Mutating an antibody Fv against an SPT4 homolog

A histidine in a loop near the N terminus marks this site on the transcription elongation factor SPT4 homolog from Saliceae. Its ring can both pack against hydrophobic side chains and form hydrogen bonds. The binder is an antibody Fv, and every structure and outcome here is a computed prediction, with nothing measured at the bench.

Target sequence: MGSAAAQIPTSFGHELRACLRCRLVKTYDQFRESGCENCPFFKMDEDHERVVDCTTPNFTGIISVMDPSRSWAARWLRIGRFVPGCYTLAVSEALPEDLQNLCEDERVPYIPPKRV

Starting Fv: VH: DVQLQESGPSLVKPSQTLSLTCSVTGDSVDNGYWSWIRKFPGNRLEYMGYVFNEEFIFYNPSLKSRISITRDTSKNQYYLDLNSVTTEDTATYYCANLSKGYWGQGTLVTVSA VL: DIVLTQSPATLSVTPGNSVSLSCRASQSVSDSLHWYQQKSHESPRLLIKYASLRQSGIPSRFSGSGSGTDFTLSINSVETEDFGMYFCQQTYGDQITFGGGTKLEIK

In silico complex, binder last:
């Protein structure tokens, strides 16, 4: 049974946000309603403040990845183990320290954005 | 410090195109949602649309094919074109990035014969 | 379109007193409801994002509450600098819409 796909931002969304851990792109309301499909431990669907803390509107580029385990783009972007969905090429903000600690406690990888 | 500044004509004749420029300093228009909002006499606000990179542009359906929002990243500017204006388009026009809380000072545009 | 109805249209208050401003949506907007202040001859200023998240630099006397269709902006101990127009805005629907505003004025 394959991974369920993440929600796709299909509207003329004006609140697109990218997950600061996995770079999944959804609208604010999609994150608020269903959370991040790759990062359920953020519990964004339980607390709107978690959506704001775990996602950013400050991202560059979007790519749709329908089969991340078999995609050269997904391998290059380090999302091969994430669900199908829309992903950003880069985020310019790091995950807040408390939430980085949560990733460590959950034993999931977090790679902060490159500094320029 | 981030600053947004509207520029363009203050008087436009009916049936002409209203063209405005927003100049942004302290942040890049290559990033985020860059909007136009207008305020009519009587304090009613209307969201006109945004540009977010070349793939995502939103226009208020009430403005339909009359509106165009574009950007020039090399000049760090973005633009509003509103075609076929009427006196009902008289308003103060703001450029803004609502998610980051930036607003320009606004520019009054009067549409009058 | 989602219509936002603000009440009252005008609210007169003596400085030091507290007030509440109402914004009602024609259908649920979840918590995607935001509050702005606009003083005379100034651009709007974002006060509260997502119903209750006070923005940086906004005094703690401002607070927001509500979800779904009924939202309130509260100002505890109004100061003279708080007089002006207040607008709600929703970003849940396909189109962003604003409320008609509440004018907060000195009594």

Residues are numbered sequentially along each chain, without an antibody numbering scheme. At the start, target His14 touches heavy-chain Tyr33 and light-chain Ile96. Heavy-chain aromatics also cover target Gly13, Leu16, Phe59 and Ile62, while the light chain meets a helical surface where Tyr28 and Val52 lie among charged residues. Each variant is built on and compared with the best design so far, called the reference.

Heavy-chain Glu55Met + light-chain Asp31Glu gives a predicted loss. Glu55 in CDR-H2 only grazes target Ile62, but Asp31 in CDR-L1 hydrogen-bonds to target Tyr28, touches His48 and forms a salt bridge with Arg32. Glutamate keeps the charge with a longer reach, which may fit poorly, although the variant has no reliable pose to check.

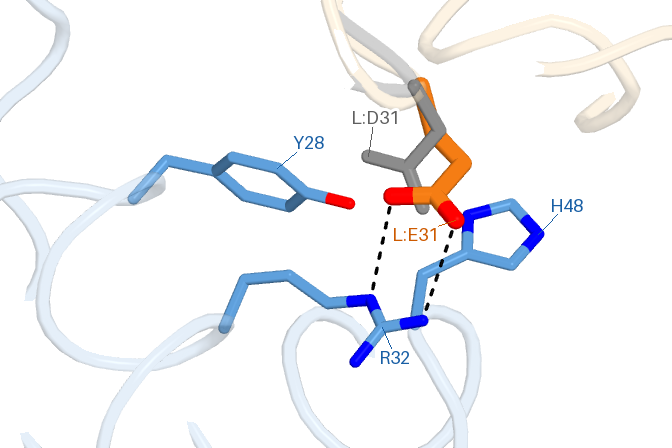
Light-chain Asp31Glu is shown with the old side chain gray, the new one orange, and target Tyr28, Arg32 and His48 blue. In every panel, a dashed line is a polar contact in that particular model; the description keeps to bonds found in a majority of the models.

Light-chain Leu53Pro + Tyr92Ser is expected to hurt. Leu53 in CDR-L2 rests against target His48, Glu49 and Val52, while Tyr92 in CDR-L3 lies on Asp29 and hydrogen-bonds to Glu33. The new contacts are uncertain, but both replacements offer less packing surface, and proline also constrains the backbone.

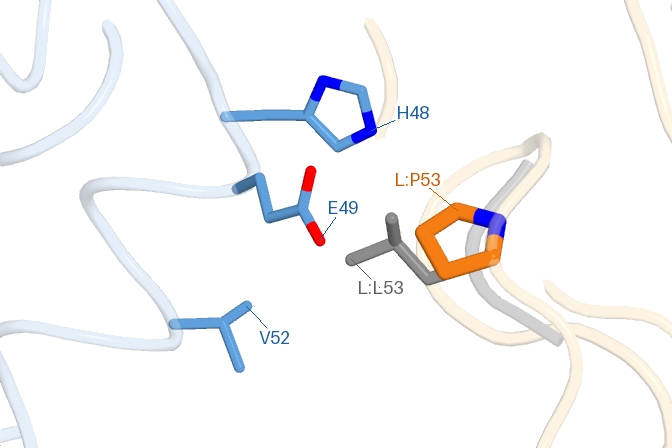
Light-chain Leu53Pro is overlaid on the reference pose beside target His48, Glu49 and Val52.

With light-chain Tyr50Lys + Tyr92Gly, predicted affinity falls. Tyr50 in CDR-L2 covers target Tyr28 and Val52 and hydrogen-bonds to Glu15. Flexible lysine is probably a poor substitute for that ring, and glycine leaves no side chain for target Asp29 and Glu33. The variant cannot be placed with confidence.

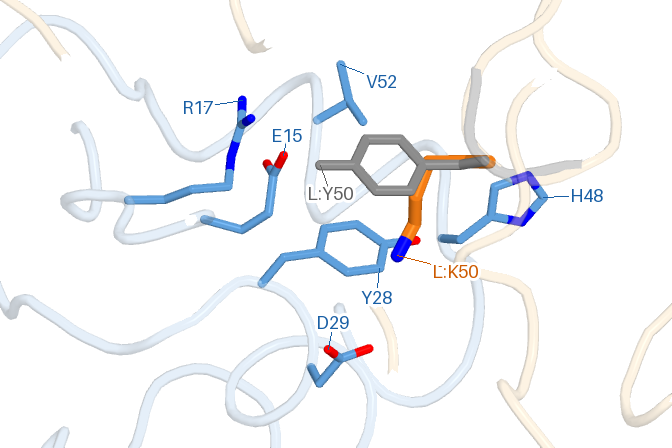
Light-chain Tyr50Lys is laid onto the reference pose among target Glu15, Tyr28, His48 and Val52.

Heavy-chain Tyr33Phe + light-chain Tyr92Lys gives a predicted gain. In CDR-H1, removing the hydroxyl costs a hydrogen bond to the backbone of target Leu16, and the ring now lies against Leu16 and Phe59. Lys92 forms salt bridges with target Asp29 and Glu33, bringing positive charge to an acidic patch. Elsewhere, heavy-chain Asn31 gains a hydrogen bond to target Ser92, and light-chain Tyr50 gains one to Arg17. Either mutation could be responsible, and both enter the reference.

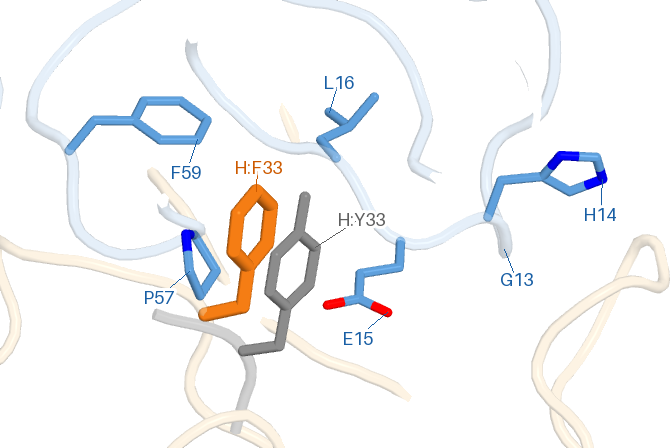
Heavy-chain Tyr33Phe appears with target Gly13, His14, Leu16 and Phe59.

Heavy-chain Lys100Asn + light-chain Asp31Ala is predicted to improve binding. In CDR-H3, Lys100 merely leans on target Asn58, whereas the shorter asparagine hydrogen-bonds to it. Ala31 gives up the aspartate's bonds to target Tyr28 and Arg32, so that salt bridge appears dispensable. A few other contacts lapse, but heavy-chain Phe33 gains packing against target Gly13, and heavy-chain Tyr47 and Tyr50 against His14. The closer fit around this loop may outweigh the losses. Both mutations are carried forward.

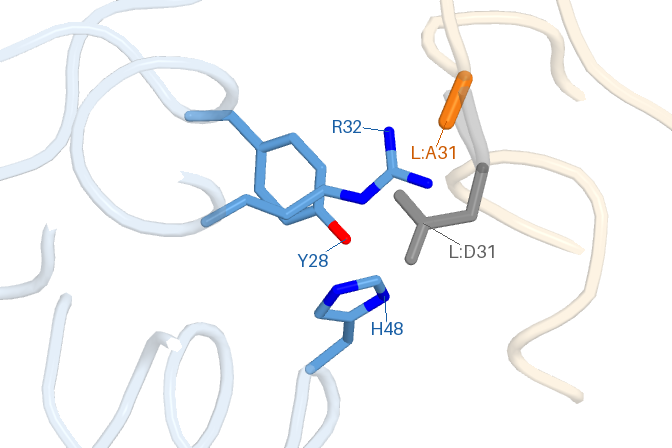
Light-chain Asp31Ala is drawn beside target Tyr28, Arg32 and His48.

Heavy-chain Leu98Tyr + light-chain Lys92His brings a large predicted loss. In the reference, Leu98 of CDR-H3 touches target His14, and Lys92 pairs with Asp29. Tyrosine may crowd the target histidine, while the mostly neutral His92 is less suited to a salt bridge. No dependable structure emerges, and this pair alone cannot separate the effects.

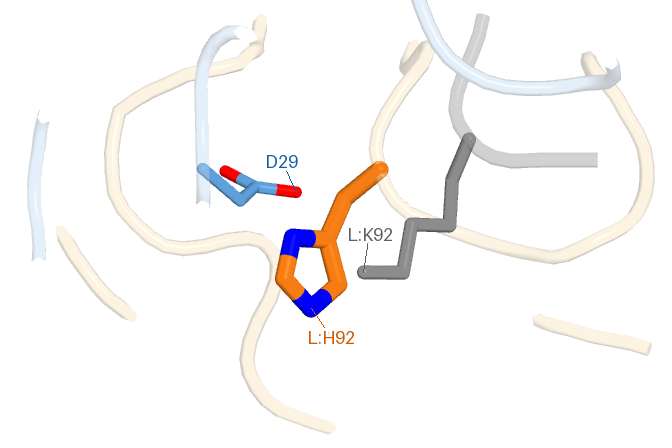
Light-chain Lys92His is shown with target Asp29.

Predicted affinity falls sharply with heavy-chain Asp30Ser + light-chain Ile96Leu. The backbone of Asp30 in CDR-H1 hydrogen-bonds to target Thr60, and Ile96 in CDR-L3 sits against His14. Neither replacement holds a lasting contact. The pose shifts, and heavy-chain Leu98 also leaves target His14, suggesting that even a change in side-chain branching may disturb this region.

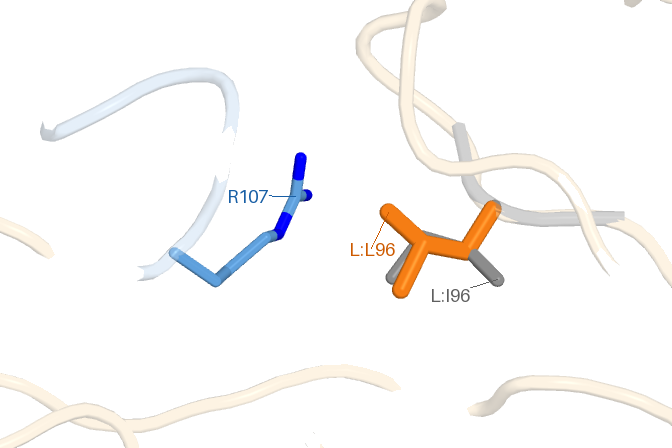
Light-chain Ile96Leu appears near target Arg107, with the old binder laid onto the new pose.

Heavy-chain Asn31Asp + light-chain Ser32Ile is computed to be unfavorable. The new CDR-H1 aspartate keeps the contacts with target Asn58 and Thr60 and adds a hydrogen bond to Ser92. In CDR-L1, isoleucine trades a hydrogen bond to target Glu15 for packing against Glu15, Tyr28 and Asp29. Covering carboxylates with a nonpolar group may be costly, and heavy-chain Asp30, Phe33 and Tyr47 lose contacts with target Thr60, Phe59 and His14, respectively.

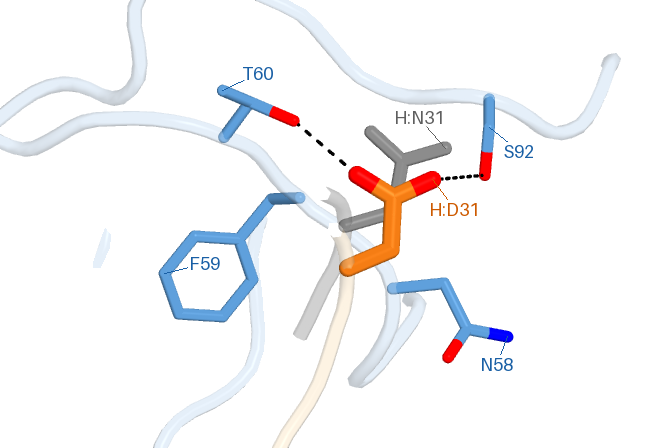
Heavy-chain Asn31Asp is drawn with target Asn58, Phe59, Thr60 and Ser92.

Heavy-chain Asn100Tyr + light-chain Leu53Gln is predicted to impair binding severely. A bulky ring replaces the small amide bonded to target Asn58, and a polar amide replaces the leucine lying on Glu49 and Val52. Either could be a mismatch, but the modelled complex is too uncertain to say.

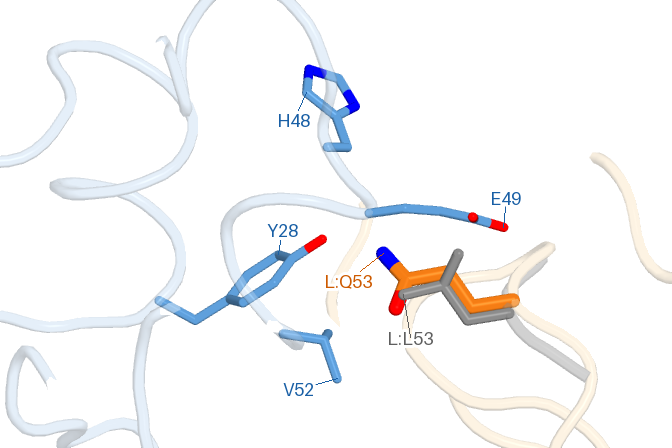
Light-chain Leu53Gln is overlaid on the reference pose near target Tyr28, His48, Glu49 and Val52.

For heavy-chain Phe52Ala + Asn100Asp, the predicted loss is large. Phe52 in CDR-H2 spans target Phe59, Gly61 and Ile62, a nonpolar patch that alanine is probably too small to cover. Aspartate keeps the shape of Asn100 but adds charge and loses the side-chain hydrogen-bond donor next to target Asn58. The resulting arrangement is unresolved.

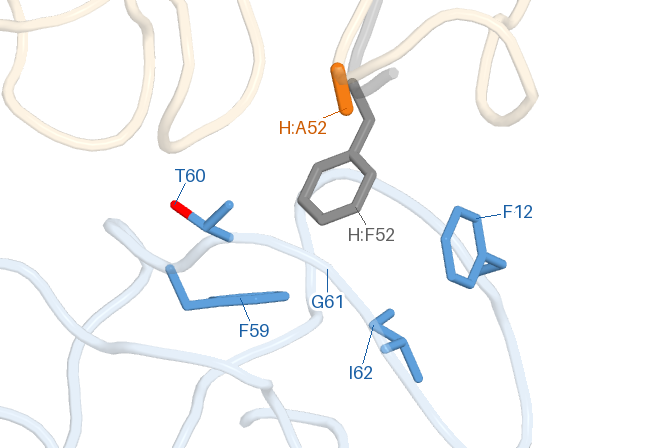
Heavy-chain Phe52Ala is laid onto the reference pose beside target Phe12, Phe59, Gly61 and Ile62.

Heavy-chain Asp27Leu + Asn97Gln is expected to hurt badly. The original residues, in CDR-H1 and CDR-H3, only brush target Asn58, and the variant yields no trustworthy pose. The contacts do not explain this result.

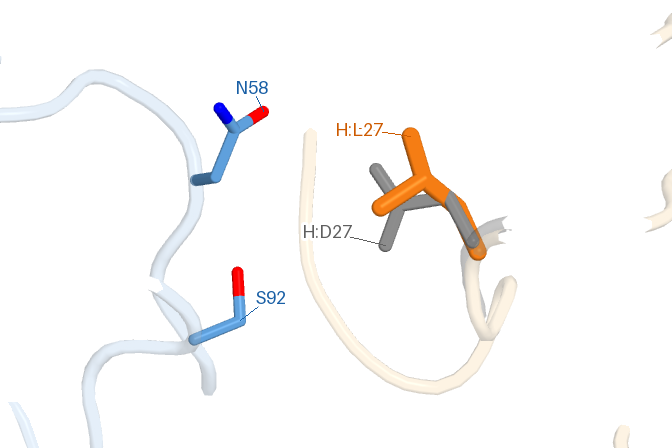
Heavy-chain Asp27Leu is superimposed on the reference pose with target Asn58 and Ser92.

With light-chain Tyr50Gly + Leu53Tyr, predicted affinity falls steeply. These CDR-L2 residues together cover target Tyr28, Glu49 and Val52. Glycine removes one ring, and adding another three positions along apparently does not compensate, though where it would sit is unclear.

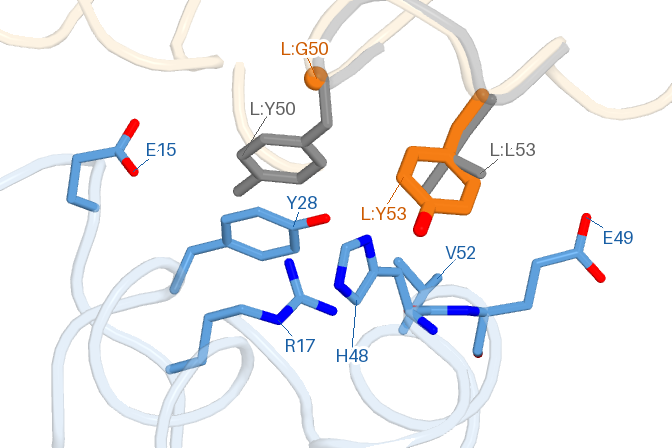
Light-chain Tyr50Gly + Leu53Tyr is overlaid on the reference pose near target Tyr28, His48, Glu49 and Val52.

Heavy-chain Phe52Thr + light-chain Ser30Trp is computed to be strongly unfavorable. Threonine offers much less surface to target Phe59, Gly61 and Ile62. In CDR-L1, Ser30 hydrogen-bonds to target Asp29 and Arg32, a job that suits a small hydroxyl able to donate and accept. Tryptophan seems unlikely to reproduce it, although no firm pose is available to confirm this.

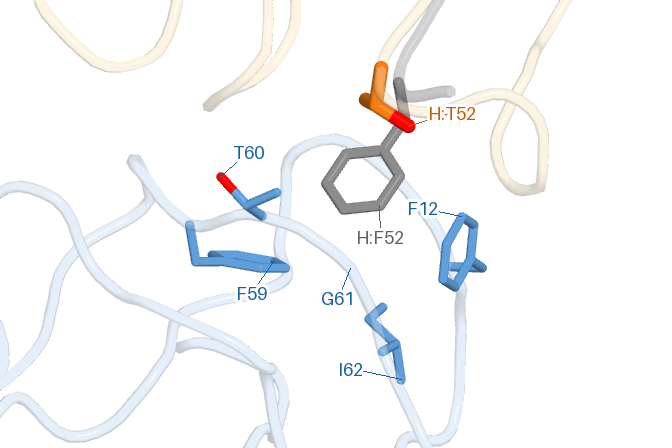
Heavy-chain Phe52Thr is placed on the reference pose beside target Phe59, Thr60, Gly61 and Ile62.

A predicted loss follows from heavy-chain Phe33Asp + Phe52Leu. Phe33 contacts target Phe12, Gly13, His14 and Phe59, whereas aspartate only skims Gly13 and His14. Leu52 keeps target Ile62 but no longer reaches Phe59 or Gly61. New contacts elsewhere, including a hydrogen bond from heavy-chain Tyr50 to the target Gly13 backbone, seem insufficient to replace the two rings.

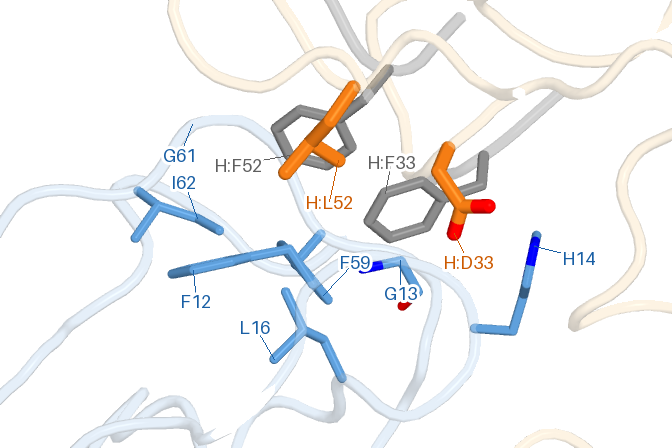
Heavy-chain Phe33Asp + Phe52Leu is shown among target Phe12, Gly13, His14, Phe59 and Ile62.

Heavy-chain Gly32His + Phe56Val is predicted to impair binding greatly. Gly32 in CDR-H1 forms a backbone-to-backbone hydrogen bond with target Phe59, a close approach that a side chain might obstruct. Phe56 in CDR-H2 rests on target Phe12, which valine may not reach. Both explanations are tentative because the variant's placement is uncertain.

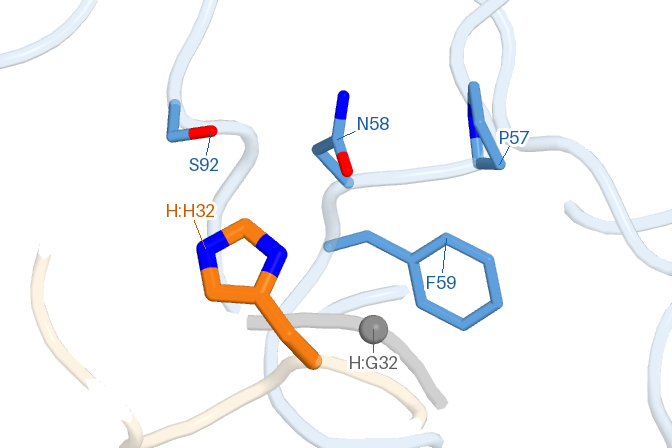
Heavy-chain Gly32His is laid onto the reference pose with target Pro57, Asn58, Phe59 and Ser92.

With heavy-chain Asn31Val + light-chain Lys92His, predicted affinity rises. Valine gives up a hydrogen bond to target Thr60 and extends its packing from Asn58 to Phe59, a suitable partner for a nonpolar side chain. His92 replaces the salt bridge to target Asp29 with a hydrogen bond, and its backbone bonds to Glu15, which light-chain Thr91 now also presses against. Lys92His earlier accompanied a large predicted loss alongside heavy-chain Leu98Tyr on the same reference, so the partner mutation evidently matters. Val31 and His92 both join the reference.

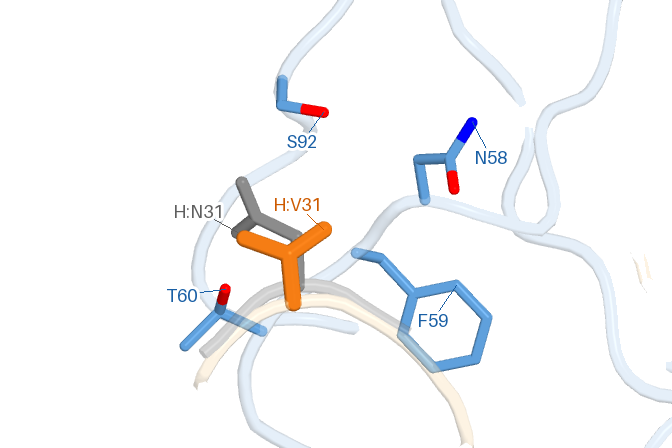
Heavy-chain Asn31Val appears beside target Asn58, Phe59, Thr60 and Ser92.

Heavy-chain Leu98Ile + light-chain Gln95Leu leaves predicted affinity essentially unchanged. Ile98 loses the leucine's contact with target His14, and heavy-chain Ser35 loses its hydrogen bond to the same residue. Position 95 in CDR-L3 has no persistent target contact in either form. Some contacts around the histidine thus seem expendable, and the reference stays as it is.

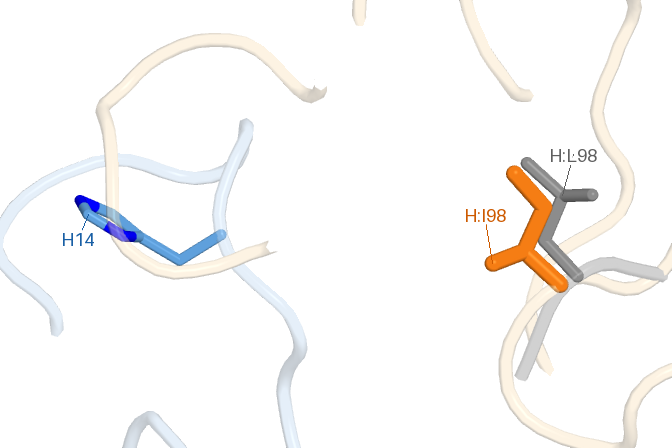
Heavy-chain Leu98Ile is drawn with target His14.

Heavy-chain Phe52Tyr + Ser99Gly produces a large predicted loss. Tyr52 touches target Phe12 and Phe59 and hydrogen-bonds to the backbones of Phe59 and Gly61, but gives up the phenylalanine's packing on Thr60, Gly61 and Ile62. In CDR-H3, glycine nearly loses the serine's contact with target Pro57 and may loosen the loop. The added hydrogen bonds apparently do not repay these costs.

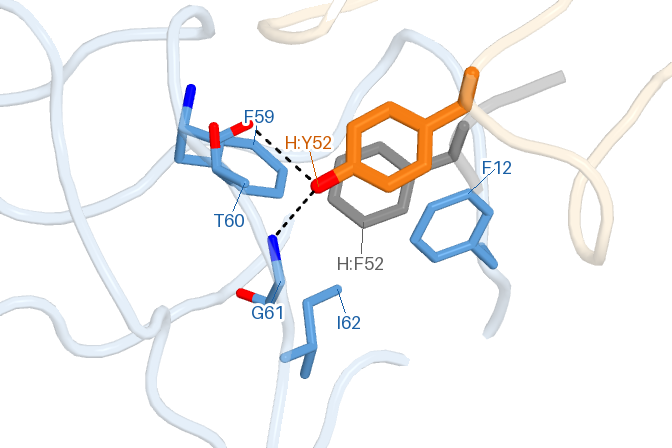
Heavy-chain Phe52Tyr is shown with target Phe12, Phe59, Thr60, Gly61 and Ile62.

The best design overall carries heavy-chain Asn31Val + Tyr33Phe + Lys100Asn and light-chain Asp31Ala + Tyr92His. It represents a large predicted gain over the start, with an interface modelled at moderate confidence.

Final Fv: VH: DVQLQESGPSLVKPSQTLSLTCSVTGDSVDVGFWSWIRKFPGNRLEYMGYVFNEEFIFYNPSLKSRISITRDTSKNQYYLDLNSVTTEDTATYYCANLSNGYWGQGTLVTVSA VL: DIVLTQSPATLSVTPGNSVSLSCRASQSVSASLHWYQQKSHESPRLLIKYASLRQSGIPSRFSGSGSGTDFTLSINSVETEDFGMYFCQQTHGDQITFGGGTKLEIK

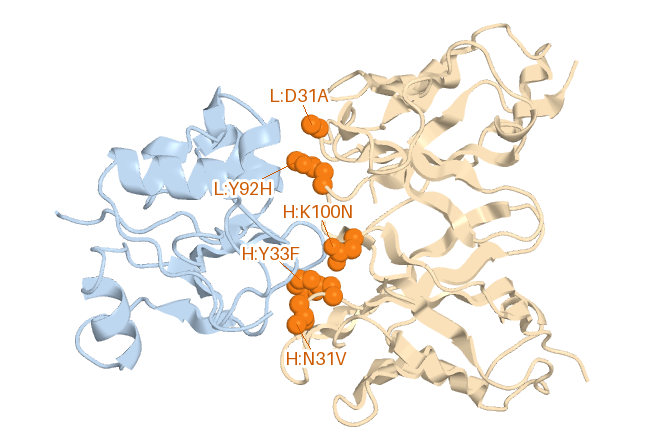
The whole final complex shows the target in pale blue and the binder in pale orange, with side chains that differ from the start as orange spheres.

Because the mutations come in pairs, preferences at single positions remain inferences. Along the target's Pro57 to Ile62 stretch, the predictions favor nonpolar packing from heavy-chain Val31, Phe33 and Phe52, with Gly32 allowing a backbone hydrogen bond, Ser99 meeting Pro57, and the small neutral amide of Asn100 bonding to Asn58. The target's Phe12 to His14 loop is best served by aromatic and aliphatic neighbors: heavy-chain Tyr47, Tyr50, Phe56 and Leu98, where isoleucine is tolerated, and light-chain Ile96.

On the helical surface, the predictions favor light-chain Tyr50 and Leu53 over target Tyr28 and Val52, and polar side chains at light-chain 30, 32 and 92 facing target Glu15, Asp29 and Arg32. Alanine suffices at light-chain 31, while histidine or lysine can serve at 92. The predictions argue against shrinking the contacting heavy-chain rings or light-chain Tyr50, replacing heavy-chain Phe52 even with tyrosine, putting bulky groups in place of small hydrogen-bonding residues, and giving up nonpolar packing just to add a polar bond.